The target was dual specificity phosphatase 28.

Target sequence: MMQLWQVTASLLLGTARAACDEELLAREGVTFCVNVSRQQPFPALRSVRGLRVPVWDRPDEDLRRWFEPCGAAIEAAVRAGGRCLVYCKNGRSRSAAICTAYLMRHRQLSLKEAFEAVKTARPVAEPNAGFWSQLQRYEEELQIQKKSALLSKGLKNSDV

Starting binder: SSSVEYLRKSLKFLLAAVKVMVEERPVKNKKEVLKELEELAKETDKAKTREEFKEIKEKALEVAKRAGLNEDWKKLFEFFQ

A model of the two together, with the target as the first chain:
Amino acid sequence: MMQLWQVTASLLLGTARAACDEELLAREGVTFCVNVSRQQPFPALRSVRGLRVPVWDRPDEDLRRWFEPCGAAIEAAVRAGGRCLVYCKNGRSRSAAICTAYLMRHRQLSLKEAFEAVKTARPVAEPNAGFWSQLQRYEEELQIQKKSALLSKGLKNSDV
Amino acid sequence: SSSVEYLRKSLKFLLAAVKVMVEERPVKNKKEVLKELEELAKETDKAKTREEFKEIKEKALEVAKRAGLNEDWKKLFEFFQ
Repeated sequence: MMQLWQVTASLLLGTARAACDEELLAREGVTFCVNVSRQQPFPALRSVRGLRVPVWDRPDEDLRRWFEPCGAAIEAAVRAGGRCLVYCKNGRSRSAAICTAYLMRHRQLSLKEAFEAVKTARPVAEPNAGFWSQLQRYEEELQIQKKSALLSKGLKNSDV
Repeated sequence: SSSVEYLRKSLKFLLAAVKVMVEERPVKNKKEVLKELEELAKETDKAKTREEFKEIKEKALEVAKRAGLNEDWKKLFEFFQ
């Protein structure tokens, strides 16, 4: 049974069972894990670094606070030439939301485009309604940052 | 030994992640902050003792704090075994 899904060349979505399959992780070239759960274990491999995002799969959990730090950690691992596994218990909600947020920030995709990539890899991917609302808010934040950055470049390019 | 190399890899990763976040945000004195992070990475490559790694890590977290990063970053880079 498949428990690991490729979202991009360097980004994998998975279940806690996949994360515990050390031969699978070695075969797939996983060097870094994002464990989006309170209770699921990390792989026992010393060659695999990991971080925990300790949230339940519930709409009232604050996942948004982790979007930026997780995205940066994933991107750092990818730049180092590794592959990152983002997982939760079932690979449907928490890990899907983190993958979506990463793609929005670091691949400059809209929420729609980022989630389509995740959904293509894992057809049952479905962030819970609270996480979806947080992703929508994150999209708005990124658009504001993009607009502010463009205005600053315009001001910097003018001779005042 | 392997313990030193574990610490080196962990600290190199922390520095790389902080660098990514500084690059993606409107950080005051961004160029100077990025230069400090690169110098800490060079120090990490040369470090040989647990005390040296601890000192570099403390400097890295101070740089992150000055860049406006919150304490959640500190917790995110703990590898749980």

All structures and binding effects described here were computed rather than measured, and may be mistaken.

## Variant 1: A16M and W73K

What A16M and W73K produced was much weaker predicted binding. Binder A16 had grazed target A76, and binder W73 target P69. M16 instead lay against target R65 and W66, K73 had no steady partner, and the binder sat in a different pose. Either mutation could have upset the original fit, and the starting design remained the baseline.

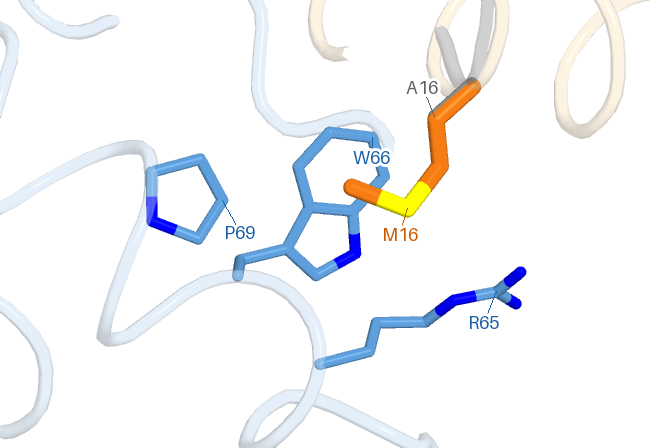
A16M near target R65, W66 and P69, with the old binder laid onto the new pose, the old side chain gray, the new one orange and target residues blue. Each close-up shows one of several predicted models, with close polar atoms joined by dashes; a bond that most other predictions lack is treated as absent in the text.

## Variant 2: S2P and E24T

S2P and E24T likely made the design a tighter binder, going by the prediction. On the binder's first helix, E24 had rested against target H106; the shorter, uncharged T24 met target R105 and formed a backbone hydrogen bond with it. Position 2 had no steady target contact either way, so T24 was the likelier contributor, though it was not tested alone. Both mutations were carried forward.

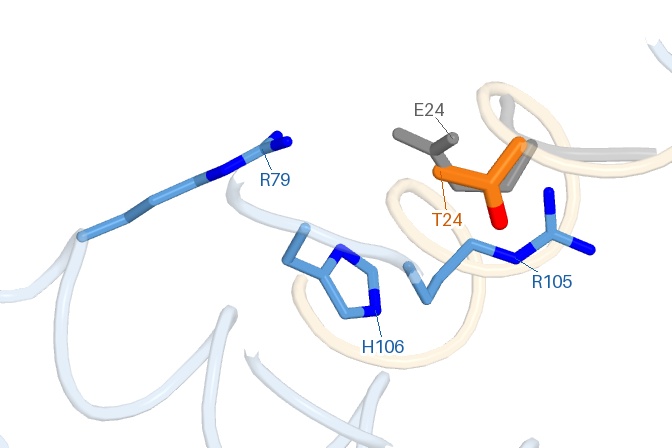
E24T beside target R79, R105 and H106.

## Variant 3: S10A and L76A

In a word, the predicted effect of S10A and L76A was neutral. Binder position 10 lost its hydrogen bond to target R49. On the fourth helix, L76 had only brushed target P69 and A73, and its replacement touched target W66. Binder M21 also reached target E68. Either the lost bond mattered little or the gains offset it. Neither mutation was kept.

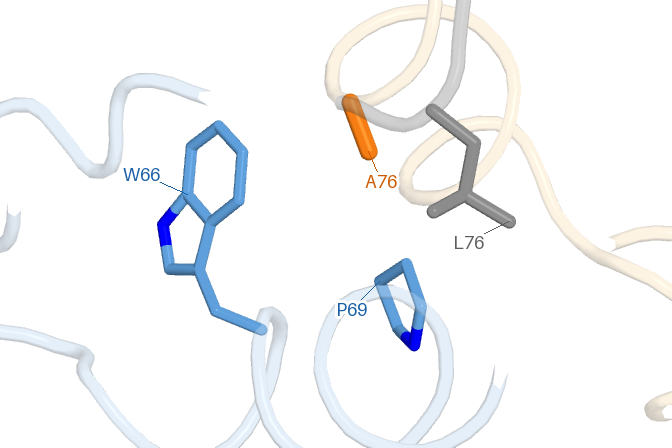
L76A near target W66 and P69, with the old binder laid onto the new pose.

## Variant 4: A17Q and D72N

A17Q and D72N seemed to hurt modelled binding badly. Binder A17 had scarcely reached the target, whereas Q17 covered target A72 and A73 and hydrogen-bonded to the backbone of P69. Binder N72 touched target P69 but lacked the aspartate's salt bridge to target R65, and binder W73 came off target E68 and P69. Those losses, or the cost of burying a polar amide, may have outweighed the gains. The baseline stood.

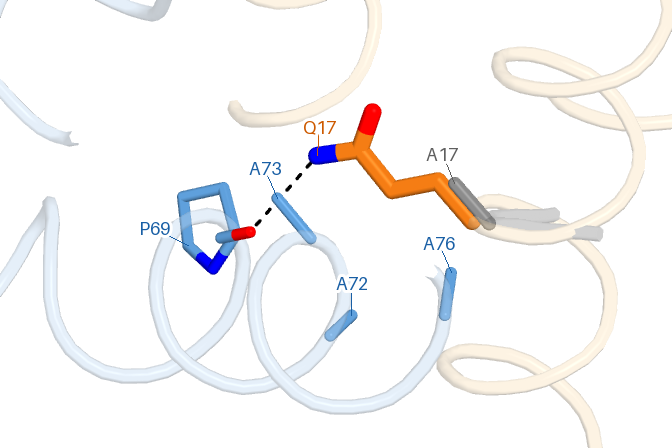
A17Q among target P69, A72, A73 and A76.

## Variant 5: F13P and E23Q

With F13P and E23Q, computed binding came out far weaker than for the baseline. Binder F13 had covered target F32, R49, A73, A76 and A77. Proline retained all but R49, while Q23 gave up the salt bridge to target R79. The pose shifted, and binder V20 left target E75 and A76. Proline lacks a backbone amide hydrogen and may have distorted the first helix. Both mutations were dropped.

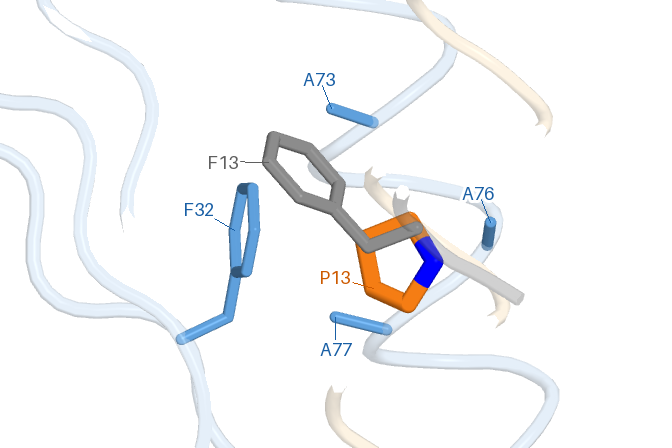
F13P near target F32, A73, A76 and A77, with the old binder laid onto the new pose.

## Variant 6: F13A and M21I

F13A and M21I produced much weaker predicted binding and were discarded. Binder A13 only skimmed target R49, leaving the hydrophobic patch of target F32 and the nearby alanines without its ring. Binder I21 sat more firmly on target A72, while T24 lost its hydrogen bond to target R105. The missing ring was the most plausible cause.

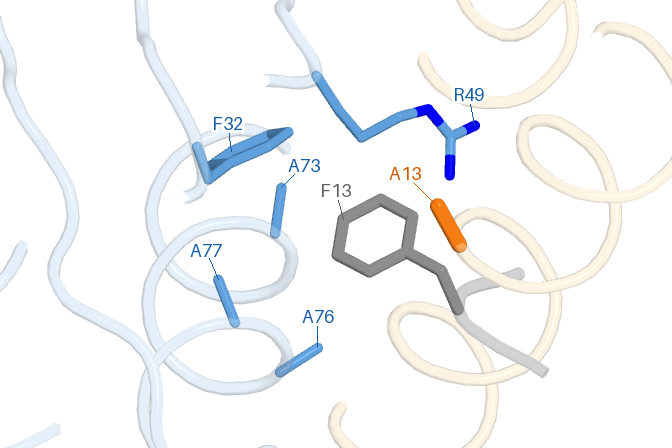
F13A facing target F32, R49, A73, A76 and A77.

## Variant 7: E23Q and T24E

E23Q and T24E were predicted to make the design a looser binder than the baseline. Binder Q23 reduced the salt bridge with target R79 to a hydrogen bond. The restored E24 took over that bridge and kept the backbone bond to target R105, but leaned on target H106 instead. Moving the charge one residue along was apparently an unequal trade, and it was not kept.

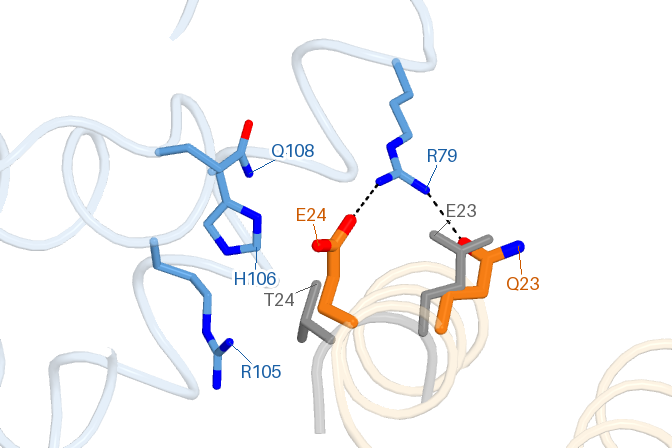
T24E and E23Q near target R79, R105, H106 and Q108.

## Variant 8: Y6D and A17I

Summed up in a word, the prediction for Y6D and A17I was better. Binder Y6 had made only glancing contact with target R49, whereas D6 formed a salt bridge with target R46. I17 settled onto target A72 and A73, whose methyl groups suit a nonpolar partner. Either gain could explain the result, which came despite binder D72 losing its bridge to target R65. This variant became the baseline.

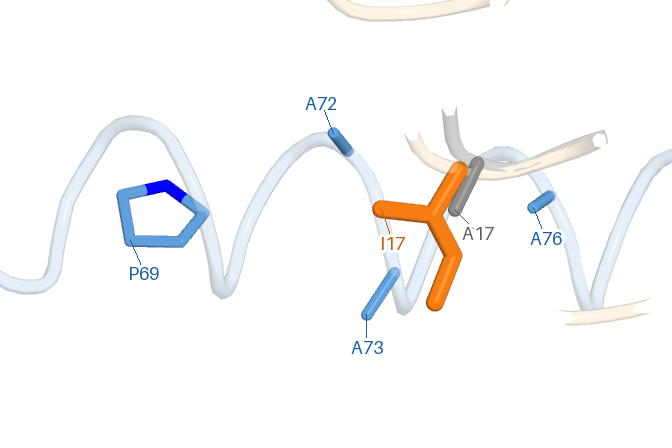
A17I among target P69, A72, A73 and A76.

## Variant 9: F13E and I17W

F13E and I17W appeared to hurt predicted binding. Binder E13 paired with target R49 but abandoned target F32, A76 and A77. W17 kept the isoleucine's partners and added target P69, including a hydrogen bond to its backbone. The new contacts apparently could not replace hydrophobic cover at position 13, although the bulky tryptophan may have had its own cost. The baseline was unchanged.

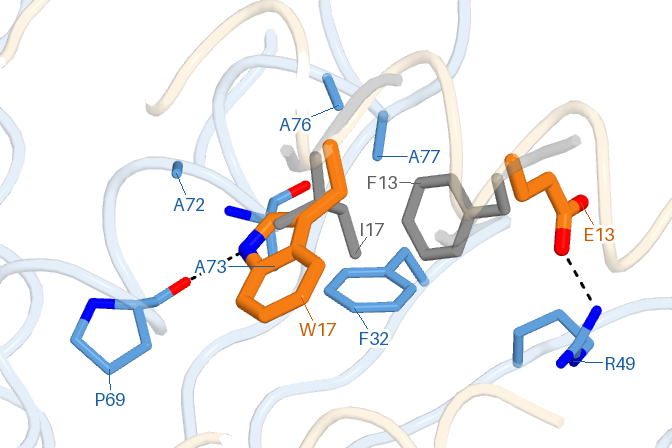
I17W and F13E with target F32, R49, P69, A72, A73, A76 and A77.

## Variant 10: F13L and V20Q

With F13L and V20Q, modelled binding came out far weaker, and neither was retained. Binder L13 still reached target F32, A76 and A77, but not R49. Q20 stayed on target A72 and E75 but lost A76, and binder R25 lost its salt bridge to target E68. A smaller side chain at 13 and a polar one at 20 probably fitted the alanine-rich target helix less well.

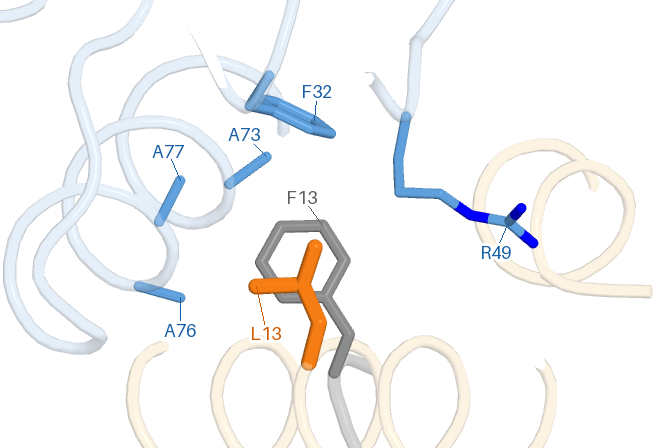
F13L facing target F32, R49, A73, A76 and A77.

## Variant 11: F13L and E23K

What F13L and E23K yielded was weaker predicted binding. This time binder L13 held target R49 but lost A77. K23 forfeited the bridge to target R79, as expected of a charge reversal. New backbone hydrogen bonds from binder F79 and Q81 to target R52 and G50 did not rescue the variant, and the baseline stood. The milder loss than in variant 10 suggested that V20Q had done harm there.

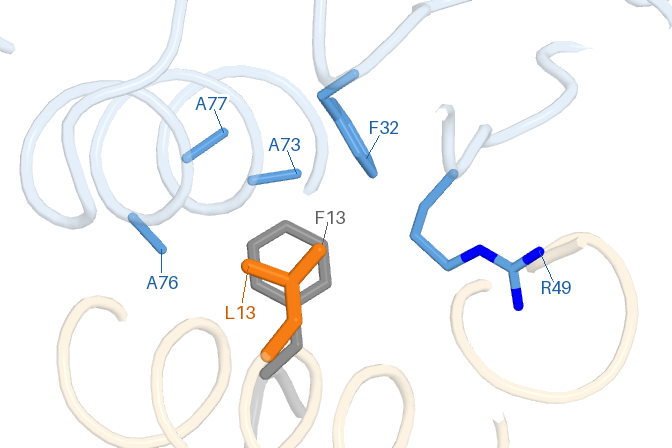
F13L beside target F32, R49, A73, A76 and A77.

## Variant 12: K9L and R25M

K9L and R25M likely left the binder neither tighter nor looser, as modelled. Position 9 only grazed target R49 in either form. Replacing binder R25 removed both a salt bridge to target E68 and a positive charge close to target R105, effects that may have cancelled. Binder D72 also regained its bridge to target R65. The mutations were not adopted.

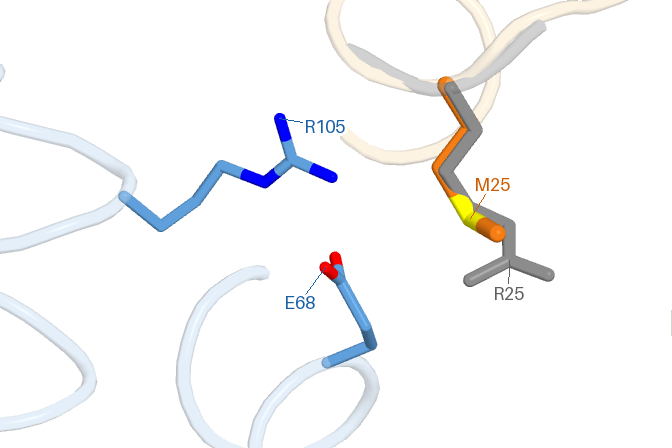
R25M near target E68 and R105.

## Variant 13: F13R and E23W

The short verdict predicted for F13R and E23W was much worse. The binder could not be placed reliably, so there were no new contacts to interpret. The pair had put a charge where F13 covered the target's hydrophobic patch and removed the acidic partner of target R79, either of which could have been damaging. Both were dropped.

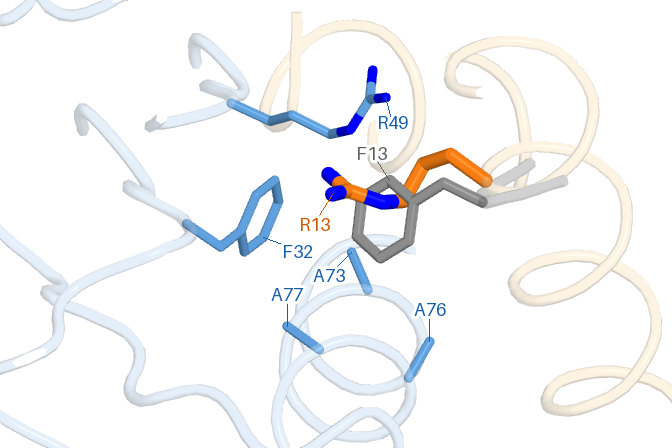
F13R near target F32, R49, A73, A76 and A77, with the variant laid onto the earlier design's pose.

## Variant 14: P26E and K75W

P26E and K75W seemed not to matter for computed binding. Binder K75 had touched target W66 while lying near the like charge of target R65. W75 removed that charge and spread across target L51, W66 and P69. In a binder loop, E26 lost the proline's contact with target Q145. Gain and loss may have balanced, and the baseline stayed.

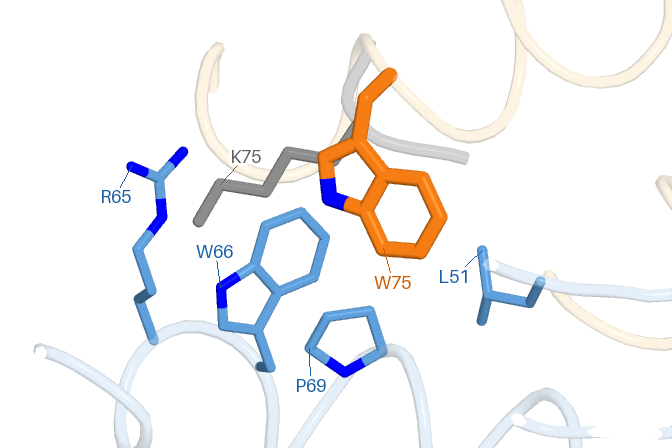
K75W among target L51, R65, W66 and P69.

## Variant 15: V20F and R25L

With V20F and R25L, predicted binding came out far weaker, and no trustworthy pose emerged. Binder V20 had fitted against target A72, E75 and A76, where a phenyl ring may have been too large. R25L removed the charge paired with target E68, but a similar loss had been tolerated in variant 12, making V20F the stronger suspect. Neither was kept.

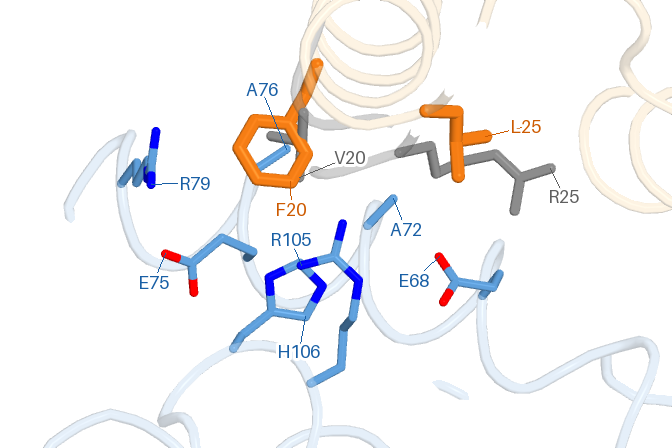
V20F and R25L with target E68, A72, E75, A76, R79, R105 and H106.

## Variant 16: D72E and F80M

D72E and F80M produced tighter predicted binding. Binder D72 had lacked a steady partner, while the longer E72 reached target P69. F80 had only brushed target F32 and R49, whereas M80 nestled against target F32 and L51. Binder F79 and Q81 gained backbone-to-backbone hydrogen bonds with target R52 and G50, perhaps because flexible methionine let the tail lie along that strand. Binder S10 lost its bond to target R49. Both mutations entered the baseline.

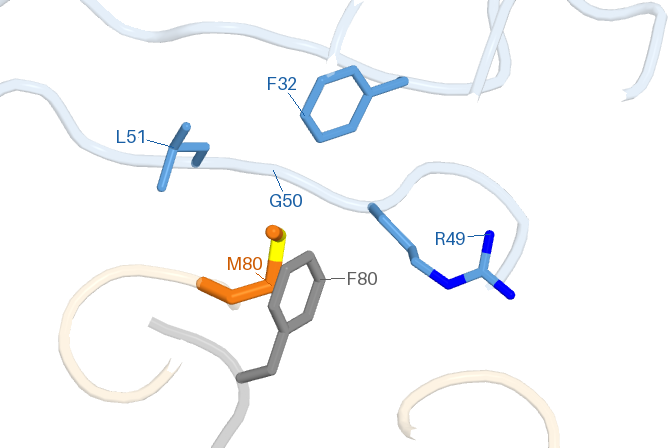
F80M beside target F32, R49, G50 and L51.

## Variant 17: S10D and L76F

In a word, S10D and L76F were predicted to be worse. Binder D10 turned a faint contact with target R49 into a salt bridge. However, L76 had by now rested on both target L51 and P69, and F76 kept only L51. Binder F79 also stopped packing against target R52. The larger ring may have disturbed the neighbouring tail, and the pair was discarded.

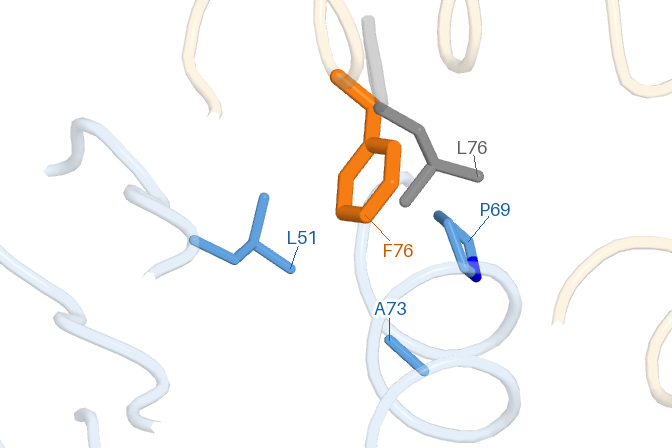
L76F near target L51, P69 and A73.

## Variant 18: R66K and L76F

R66K and L76F seemed to hurt modelled binding and were not kept. Binder position 66, on the third helix, had no steady target contact before or after. F76 retained target L51 and P69, so its own contacts did not explain the decline, but binder F79 again lost its packing against target R52. The repeat pointed to L76F without isolating it.

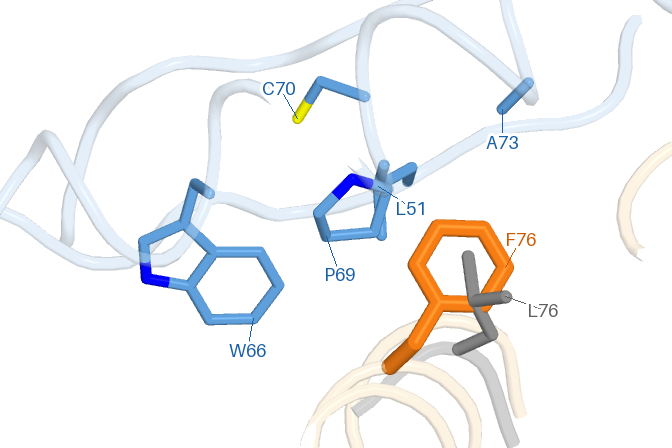
L76F among target L51, W66, P69, C70 and A73.

## The resulting design

The best design was variant 16, which carried S2P, Y6D, A17I, E24T, D72E and F80M. It was predicted to bind far better than the starting design, with a confidently modelled interface.

Final binder: SPSVEDLRKSLKFLLAIVKVMVETRPVKNKKEVLKELEELAKETDKAKTREEFKEIKEKALEVAKRAGLNEEWKKLFEFMQ

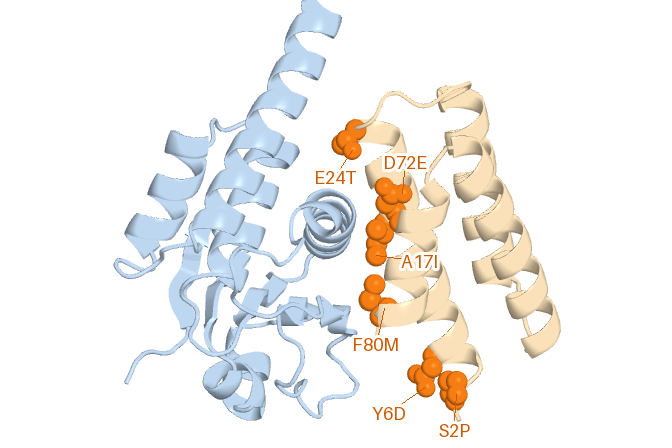
The whole final complex, with the target pale blue, the binder pale orange and side chains that differ from the start as orange spheres.

## What this target wanted from a binder

The predictions favored a nonpolar face on the binder's first helix: phenylalanine at 13 over target F32, R49, A76 and A77, isoleucine at 17 on target A72 and A73, and a compact valine at 20 on target A72, E75 and A76. Polar contacts flanked that face, with binder D6 and E23 pairing with target R46 and R79, and binder T24 meeting target R105. Near the binder's C-terminus, they favored E72 on target P69, leucine at 76 on target L51 and P69, and methionine at 80 on target F32 and L51, with the tail's backbone bonded to target G50 and R52.

They disfavored every variant that replaced binder F13, V20 or E23, along with those placing glutamine or tryptophan at 17, phenylalanine at 76, or methionine at 16 together with lysine at 73. Added salt bridges to target R49 did not rescue the variants that made them, while binder positions 9, 25, 26 and 75 tolerated the substitutions in the neutral variants. Because mutations always came in pairs, each single-position preference remained an inference, with the most repeated support for keeping F13 and E23.